# Designing a minibinder against QueH

Our target is the epoxyqueuosine reductase QueH.

Target sequence: MKILVHICCAPCFAYPHKRLMEEGHEVTGYWYNPNIHPYMEYRARKEALQKYAEIEEVEVIYEGYDFIDYLKMQLQNVERPQRCINCYSYRLERAAKYAKQHGFDAFTTTLLVSHHQYHDSIKKVGEEMGEKYGIPFYYEDSRPGYKQGKAIAKAYSLYSQKYCGCLISEWERFGGMKEATR

Starting binder: NLSPPERGIRALRVELRATEAERERVTRANPTGEDPAGDREEIALYKQIAEKKIGIRALRKQLQ

Modelled complex:
Amino acid sequence: MKILVHICCAPCFAYPHKRLMEEGHEVTGYWYNPNIHPYMEYRARKEALQKYAEIEEVEVIYEGYDFIDYLKMQLQNVERPQRCINCYSYRLERAAKYAKQHGFDAFTTTLLVSHHQYHDSIKKVGEEMGEKYGIPFYYEDSRPGYKQGKAIAKAYSLYSQKYCGCLISEWERFGGMKEATR
Amino acid sequence: NLSPPERGIRALRVELRATEAERERVTRANPTGEDPAGDREEIALYKQIAEKKIGIRALRKQLQ
């Protein structure tokens, strides 16, 4: 199959990319992550993917950074888990639409590799967006490959993220809710 | 009859397959990452895989 893979980060792409190629699929990456803040963090993660893609000779489509529109959407619900579900929806909708419009057979996401995300919600959102745009969501639980992705990232000297991506997640990781003010 | 770059690509592809096979063995021997020496060996093998891929690409450019 010709599969579009939404990429949340380069380390998260390494294992799913290898698995899909081993299964005989044609893989194109899809970088769309307006959730990554601040801009310098976004740039670092994008550059890591560009480095990976050059080494592996994999095609990647790089979308724009619609930061302001993302923020307007995120402020509708800032609490977990719905904040994260809305984030998945925002990114995977664009991936599903692109995959349908450009003749792909299916789409998937590297979010499925994470042990720290709402895995069943990612699967549900992916399937819902696939139904909405008339393109199959390719589901495989990629969490067993997390260790291999980290090893490849170290071997290739790729930038490794320290939080999910958005400012709220960064604050939760390092500052905590007990420091919150209204 | 293969040109020197074509012979180089063929040789690197053989080496790449062998290196990937060894990397798979090392991965299977240390699946949870409980052996730090196994982790270092796995990373070293991924570096070698990348170097061979880059080498193949450079030789392909010579054929253009």

The structures and effects we discuss are a model's predictions, plausible but untested by experiment.

## 1. Tyr46Ala

By the model's reckoning, the Tyr46Ala variant is a far weaker binder than our starting design, the current lead. Tyr46, on the binder's second helix, hydrogen-bonds to the target's Gln148 and rests against Ala151 and Ile152. Alanine has neither ring nor hydroxyl, and the model finds no convincing placement for the binder.

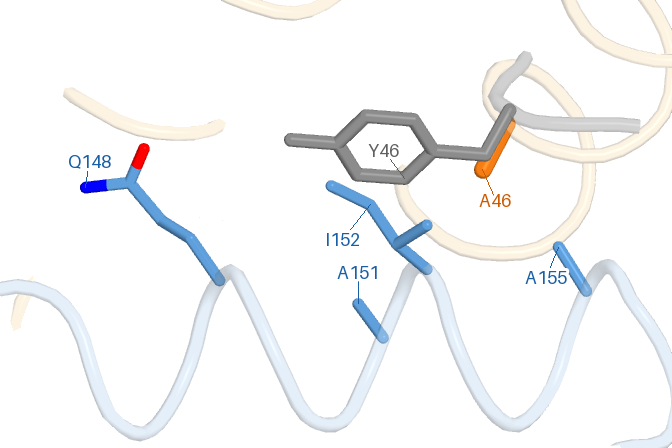
Tyr46Ala near the target's Gln148, Ala151 and Ile152, with the old side chain gray, the new one orange and target residues blue. Dashes in these pictures mark polar contacts in a single prediction; the text counts only contacts that most of the models share.

## 2. Tyr46Glu

Were the binder to take on Tyr46Glu, we would expect a large loss of binding. Again, no reliable complex emerges. Glutamate can accept hydrogen bonds, but its charge is probably a poor replacement for a ring lying on the target's nonpolar Ala151 and Ile152.

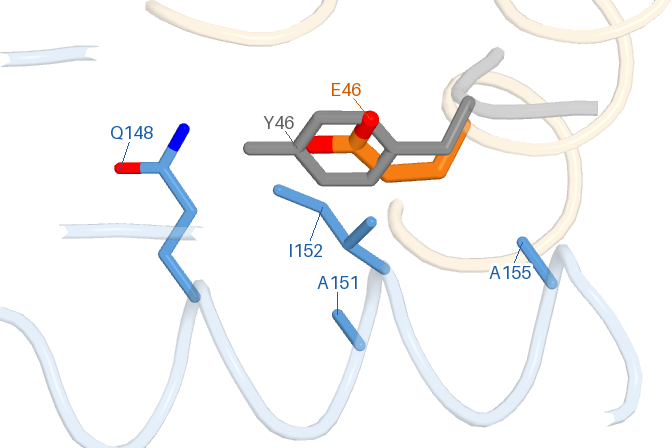
Tyr46Glu beside the target's Gln148, Ala151 and Ile152.

## 3. Glu42Tyr

For the Glu42Tyr variant, predicted affinity declines sharply. On the second helix, Glu42 forms a salt bridge with the target's Lys147; tyrosine instead hydrogen-bonds to Gln148. Look at the knock-on effects: the binder's Asn30 and Asp39 lose their bonds to Lys147, and its Tyr46 switches its hydrogen bond from Gln148 to Lys18. Removing one acid seems to unsettle a whole network.

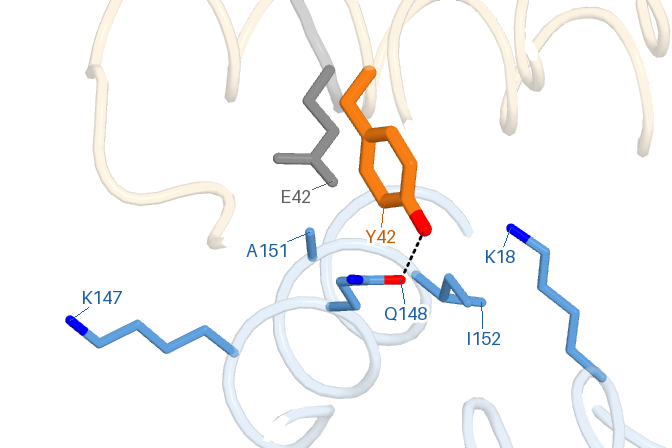
Glu42Tyr with the target's Lys18, Lys147, Gln148 and Ala151.

## 4. Pro31Trp, Thr32Trp and Ala50Tyr

Owing to Pro31Trp, Thr32Trp and Ala50Tyr together, the modelled complex weakens greatly. The binder's loop residues 31 and 32 originally just graze the target's Lys147, while Ala50, on the second helix, meets Tyr156. With these bulky rings added, the binder has no dependable placement, and we cannot single out a culprit.

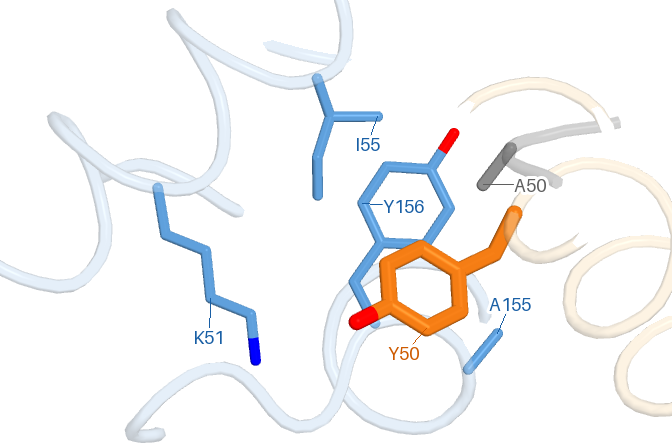
Ala50Tyr near the target's Lys51, Ile55 and Tyr156.

## 5. Ala50Trp

The model rates the Ala50Trp variant a weaker binder than the current lead. Tryptophan keeps the contact with the target's Tyr156 and reaches Ile55, but the binder's Lys53 stops packing against Glu56. Perhaps the rigid ring fits only at its neighbour's expense.

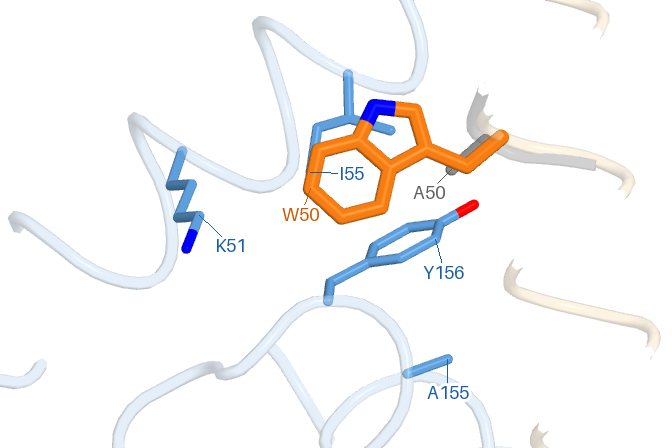
Ala50Trp beside the target's Ile55 and Tyr156.

## 6. Tyr46Ser

If the binder takes on Tyr46Ser, the predicted result is a loss of binding. Serine only brushes the target's Ile152, Ala155 and Tyr156, and its hydroxyl is apparently too short of reach for Gln148. The binder's Glu24 gains a salt bridge to Lys18, yet the current lead remains our starting design.

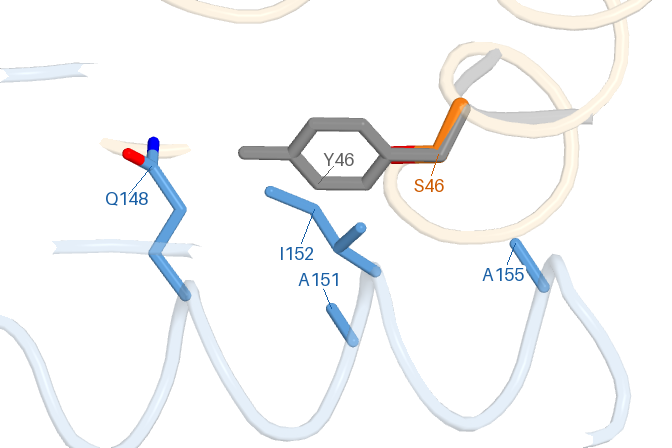
Tyr46Ser near the target's Gln148, Ile152 and Ala155.

## 7. Lys47Trp

With Lys47Trp, computed affinity declines. Lys47, on the second helix, leans on the target's Ala155, and tryptophan touches both Ala155 and Tyr156. The contacts don't explain the loss, but notice that touching more of the target is no guarantee of improvement.

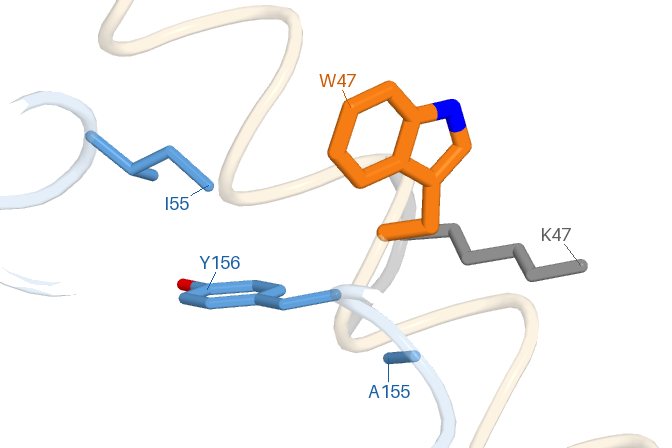
Lys47Trp beside the target's Ala155 and Tyr156.

## 8. Ala50Met

Owing to Ala50Met, the predicted complex strengthens, and this becomes the current lead. Methionine extends the contact from the target's Tyr156 to Ile55, although the binder's Lys47 leaves Ala155. Tryptophan reaches the same residues, so the difference may be a slim, flexible chain that fits without disturbing the binder's Lys53.

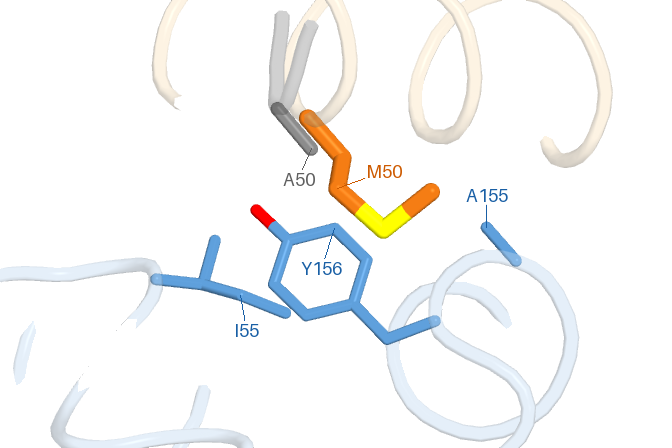
Ala50Met with the target's Ile55, Ala155 and Tyr156.

## 9. Arg57Gln

By the model's reckoning, the Arg57Gln variant binds more strongly than the current lead, so we carry it forward. Late in the second helix, Arg57 packs against the target's Glu54 and hydrogen-bonds to its backbone. Glutamine keeps that bond, adds one to the backbone of Ile55 and rests on Glu57. Even among acidic residues, a neutral amide may suit the backbone better than a positive charge does.

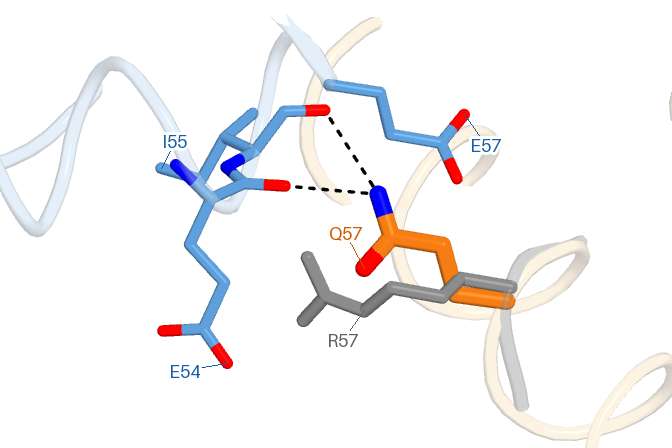
Arg57Gln beside the target's Glu54, Ile55 and Glu57.

## 10. Arg23Ala, Thr32Lys and Ile43Val

Were the binder to adopt Arg23Ala, Thr32Lys and Ile43Val, we would expect improved binding, and all three join the current lead. On the first helix, alanine gives up Arg23's hydrogen bond to the target's Gln148 but removes a positive charge near Lys18. Lys32, like threonine, only skims Lys147. On the second helix, Val43 covers Ala151, Lys154 and Ala155 as isoleucine does, while the binder's Tyr46 shifts its packing from Ala151 to Gln148. Relief of repulsion is plausible, but no substitution is tested alone.

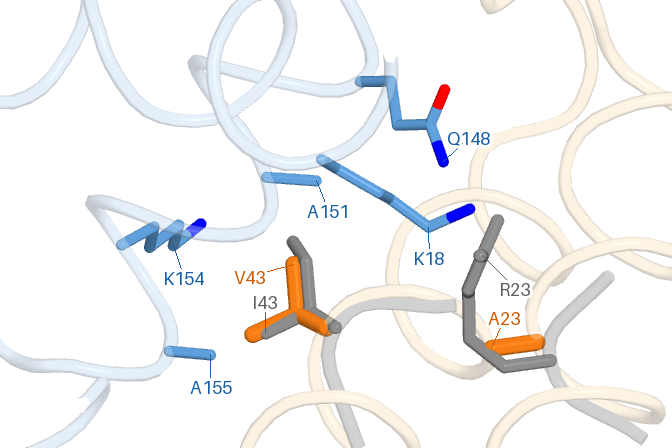
Ile43Val and Arg23Ala with the target's Lys18, Gln148, Ala151, Lys154 and Ala155.

## 11. Lys53Thr

For the Lys53Thr variant, modelled affinity falls steeply. Lys53, on the second helix, lies against the target's Glu56 and forms a salt bridge with it. Short, neutral threonine does neither, making only glancing contact with Ile55. The binder's Gln57 also loses its bond to the Glu54 backbone, suggesting that lysine steadies this end of the helix.

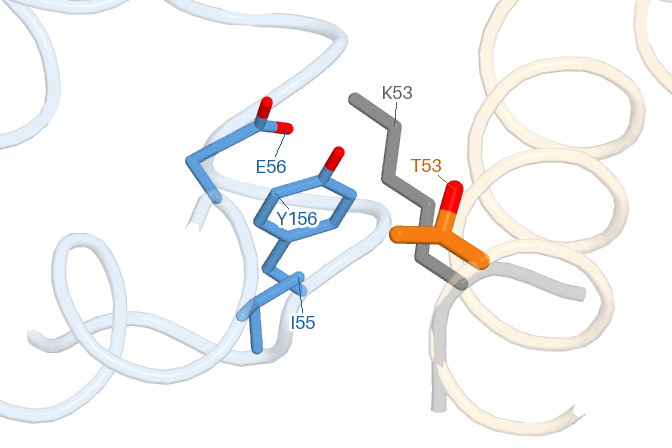
Lys53Thr near the target's Ile55 and Glu56.

## 12. Glu42Asn

With Glu42Asn, the complex is predicted to weaken. Asparagine, shorter and uncharged, makes no lasting contact with the target. As in round 3, the binder's Asn30 and Asp39 also lose their bonds to the target's Lys147, and a new backbone hydrogen bond from the binder's Gly33 evidently doesn't compensate.

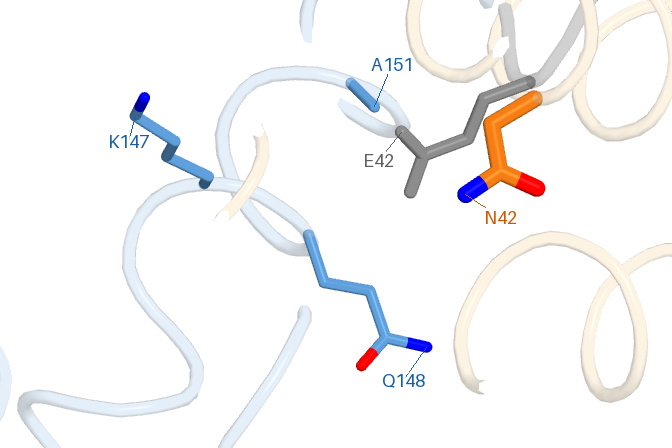
Glu42Asn near the target's Lys147, Gln148 and Ala151.

## 13. Glu24Leu

The model judges the Glu24Leu variant about as good a binder as the current lead, which we keep. On the first helix, Glu24 forms a salt bridge with the target's Lys18 but also sits near the like-charged Glu22. Leucine engages neither, so the lost attraction and lost repulsion may roughly cancel.

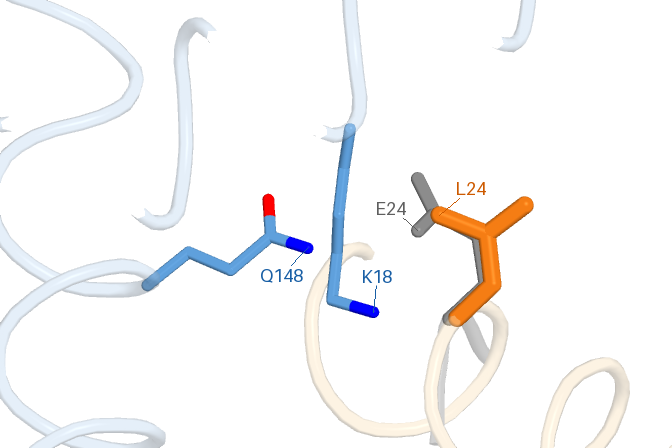
Glu24Leu near the target's Lys18 and Gln148.

## 14. Glu24Gln, Pro31Leu and Met50Ile

Should the binder take on Glu24Gln, Pro31Leu and Met50Ile, the predicted result is a large loss of binding. Gln24 drops the salt bridge to the target's Lys18, Leu31 grazes Pro144 in place of Lys147, and Ile50 still meets Ile55 and Tyr156. Elsewhere, the binder's Glu42 loses its bridge to Lys147, and its Lys53 approaches the like-charged Lys18. These shifts may matter, but we can't assign them to one substitution.

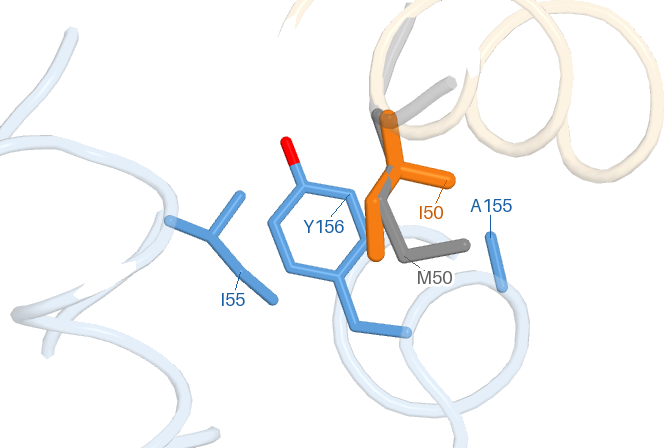
Met50Ile with the target's Ile55, Ala155 and Tyr156.

## 15. Asp39His

For the Asp39His variant, predicted affinity declines. Early in the second helix, histidine trades aspartate's salt bridge with the target's Lys147 for packing on Ala151. The binder's Asn30 and Glu42 lose their bonds to Lys147 too, so these partners appear to depend on one another.

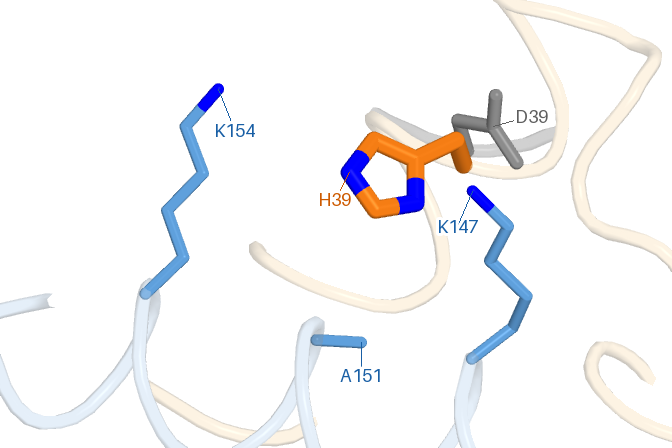
Asp39His beside the target's Lys147, Ala151 and Lys154.

## 16. Glu24Arg, Met50Leu and Gln57Arg

Owing to Glu24Arg, Met50Leu and Gln57Arg combined, the modelled complex weakens. Arg24 gives up the bridge to the target's Lys18, while Leu50 retains Ile55 and Tyr156. Arg57 gains a salt bridge to Glu54 but loses the bond to the Ile55 backbone. That echoes round 9, though the other substitutions could contribute.

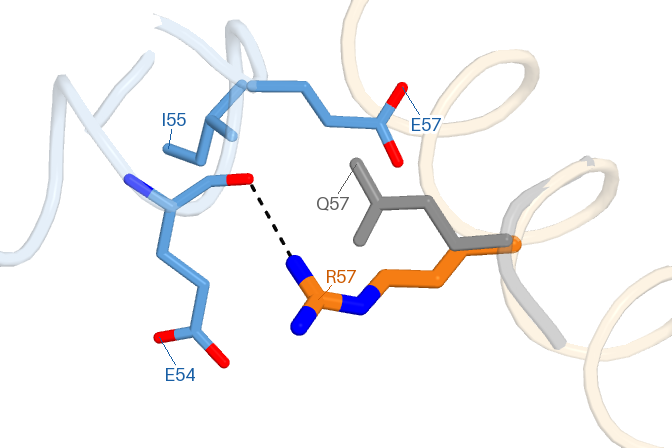
Gln57Arg beside the target's Glu54, Ile55 and Glu57.

## 17. Glu24Arg, Met50Ser and Gln57Arg

By the model's reckoning, the variant with Glu24Arg, Met50Ser and Gln57Arg binds far more weakly than the current lead. Arg24 has no stable partner, Arg57 holds the target's Glu54 backbone without a salt bridge, and Ser50 touches Tyr156 but misses Ile55. Only position 50 differs from round 16, so the steeper drop suggests that nonpolar reach matters there.

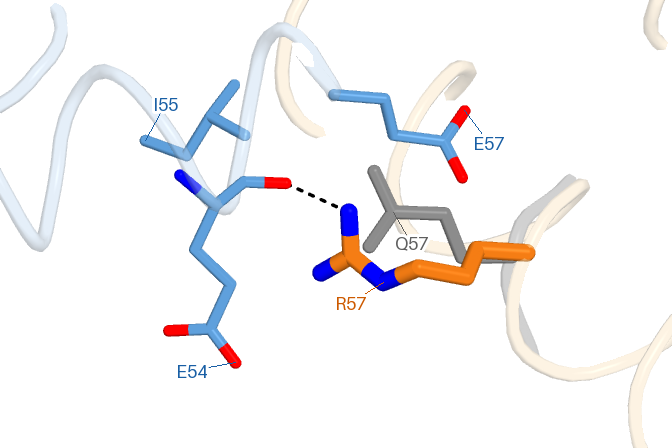
Gln57Arg near the target's Glu54, Ile55 and Glu57.

## What this target wants

Our best design comes from round 10 and carries Arg23Ala, Thr32Lys, Ile43Val, Ala50Met and Arg57Gln. It is predicted to bind far better than the starting design, with a confidently modelled interface.

Final binder: NLSPPERGIRALRVELRATEAEAERVTRANPKGEDPAGDREEVALYKQIMEKKIGIQALRKQLQ

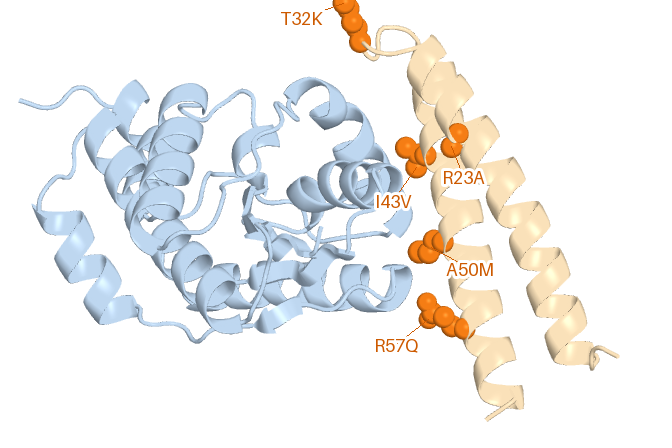
The final complex, with the target pale blue, the binder pale orange and side chains that differ from the start as orange spheres.

So what do the predictions favor? The binder's second helix carries most of the interface. They favor acids at binder positions 39 and 42, joining Asn30 around the target's Lys147, and tyrosine at 46 against Gln148 and Ile152. A modest nonpolar side chain at 43 covers Ala151 and Ala155, and flexible methionine at 50 spans Ile55 and Tyr156. Toward the target's acidic stretch, they favor lysine at 53 for Glu56 and glutamine at 57 for the backbone of Glu54 and Ile55. The binder's Arg60 pairs with Glu57, though we never vary it.

Binder position 24 looks more forgiving, and removing the positive charge at 23 may help. The predictions argue against small or acidic replacements at 46, tryptophan at 47 or 50, and giving up the charges at 39, 42 or 53.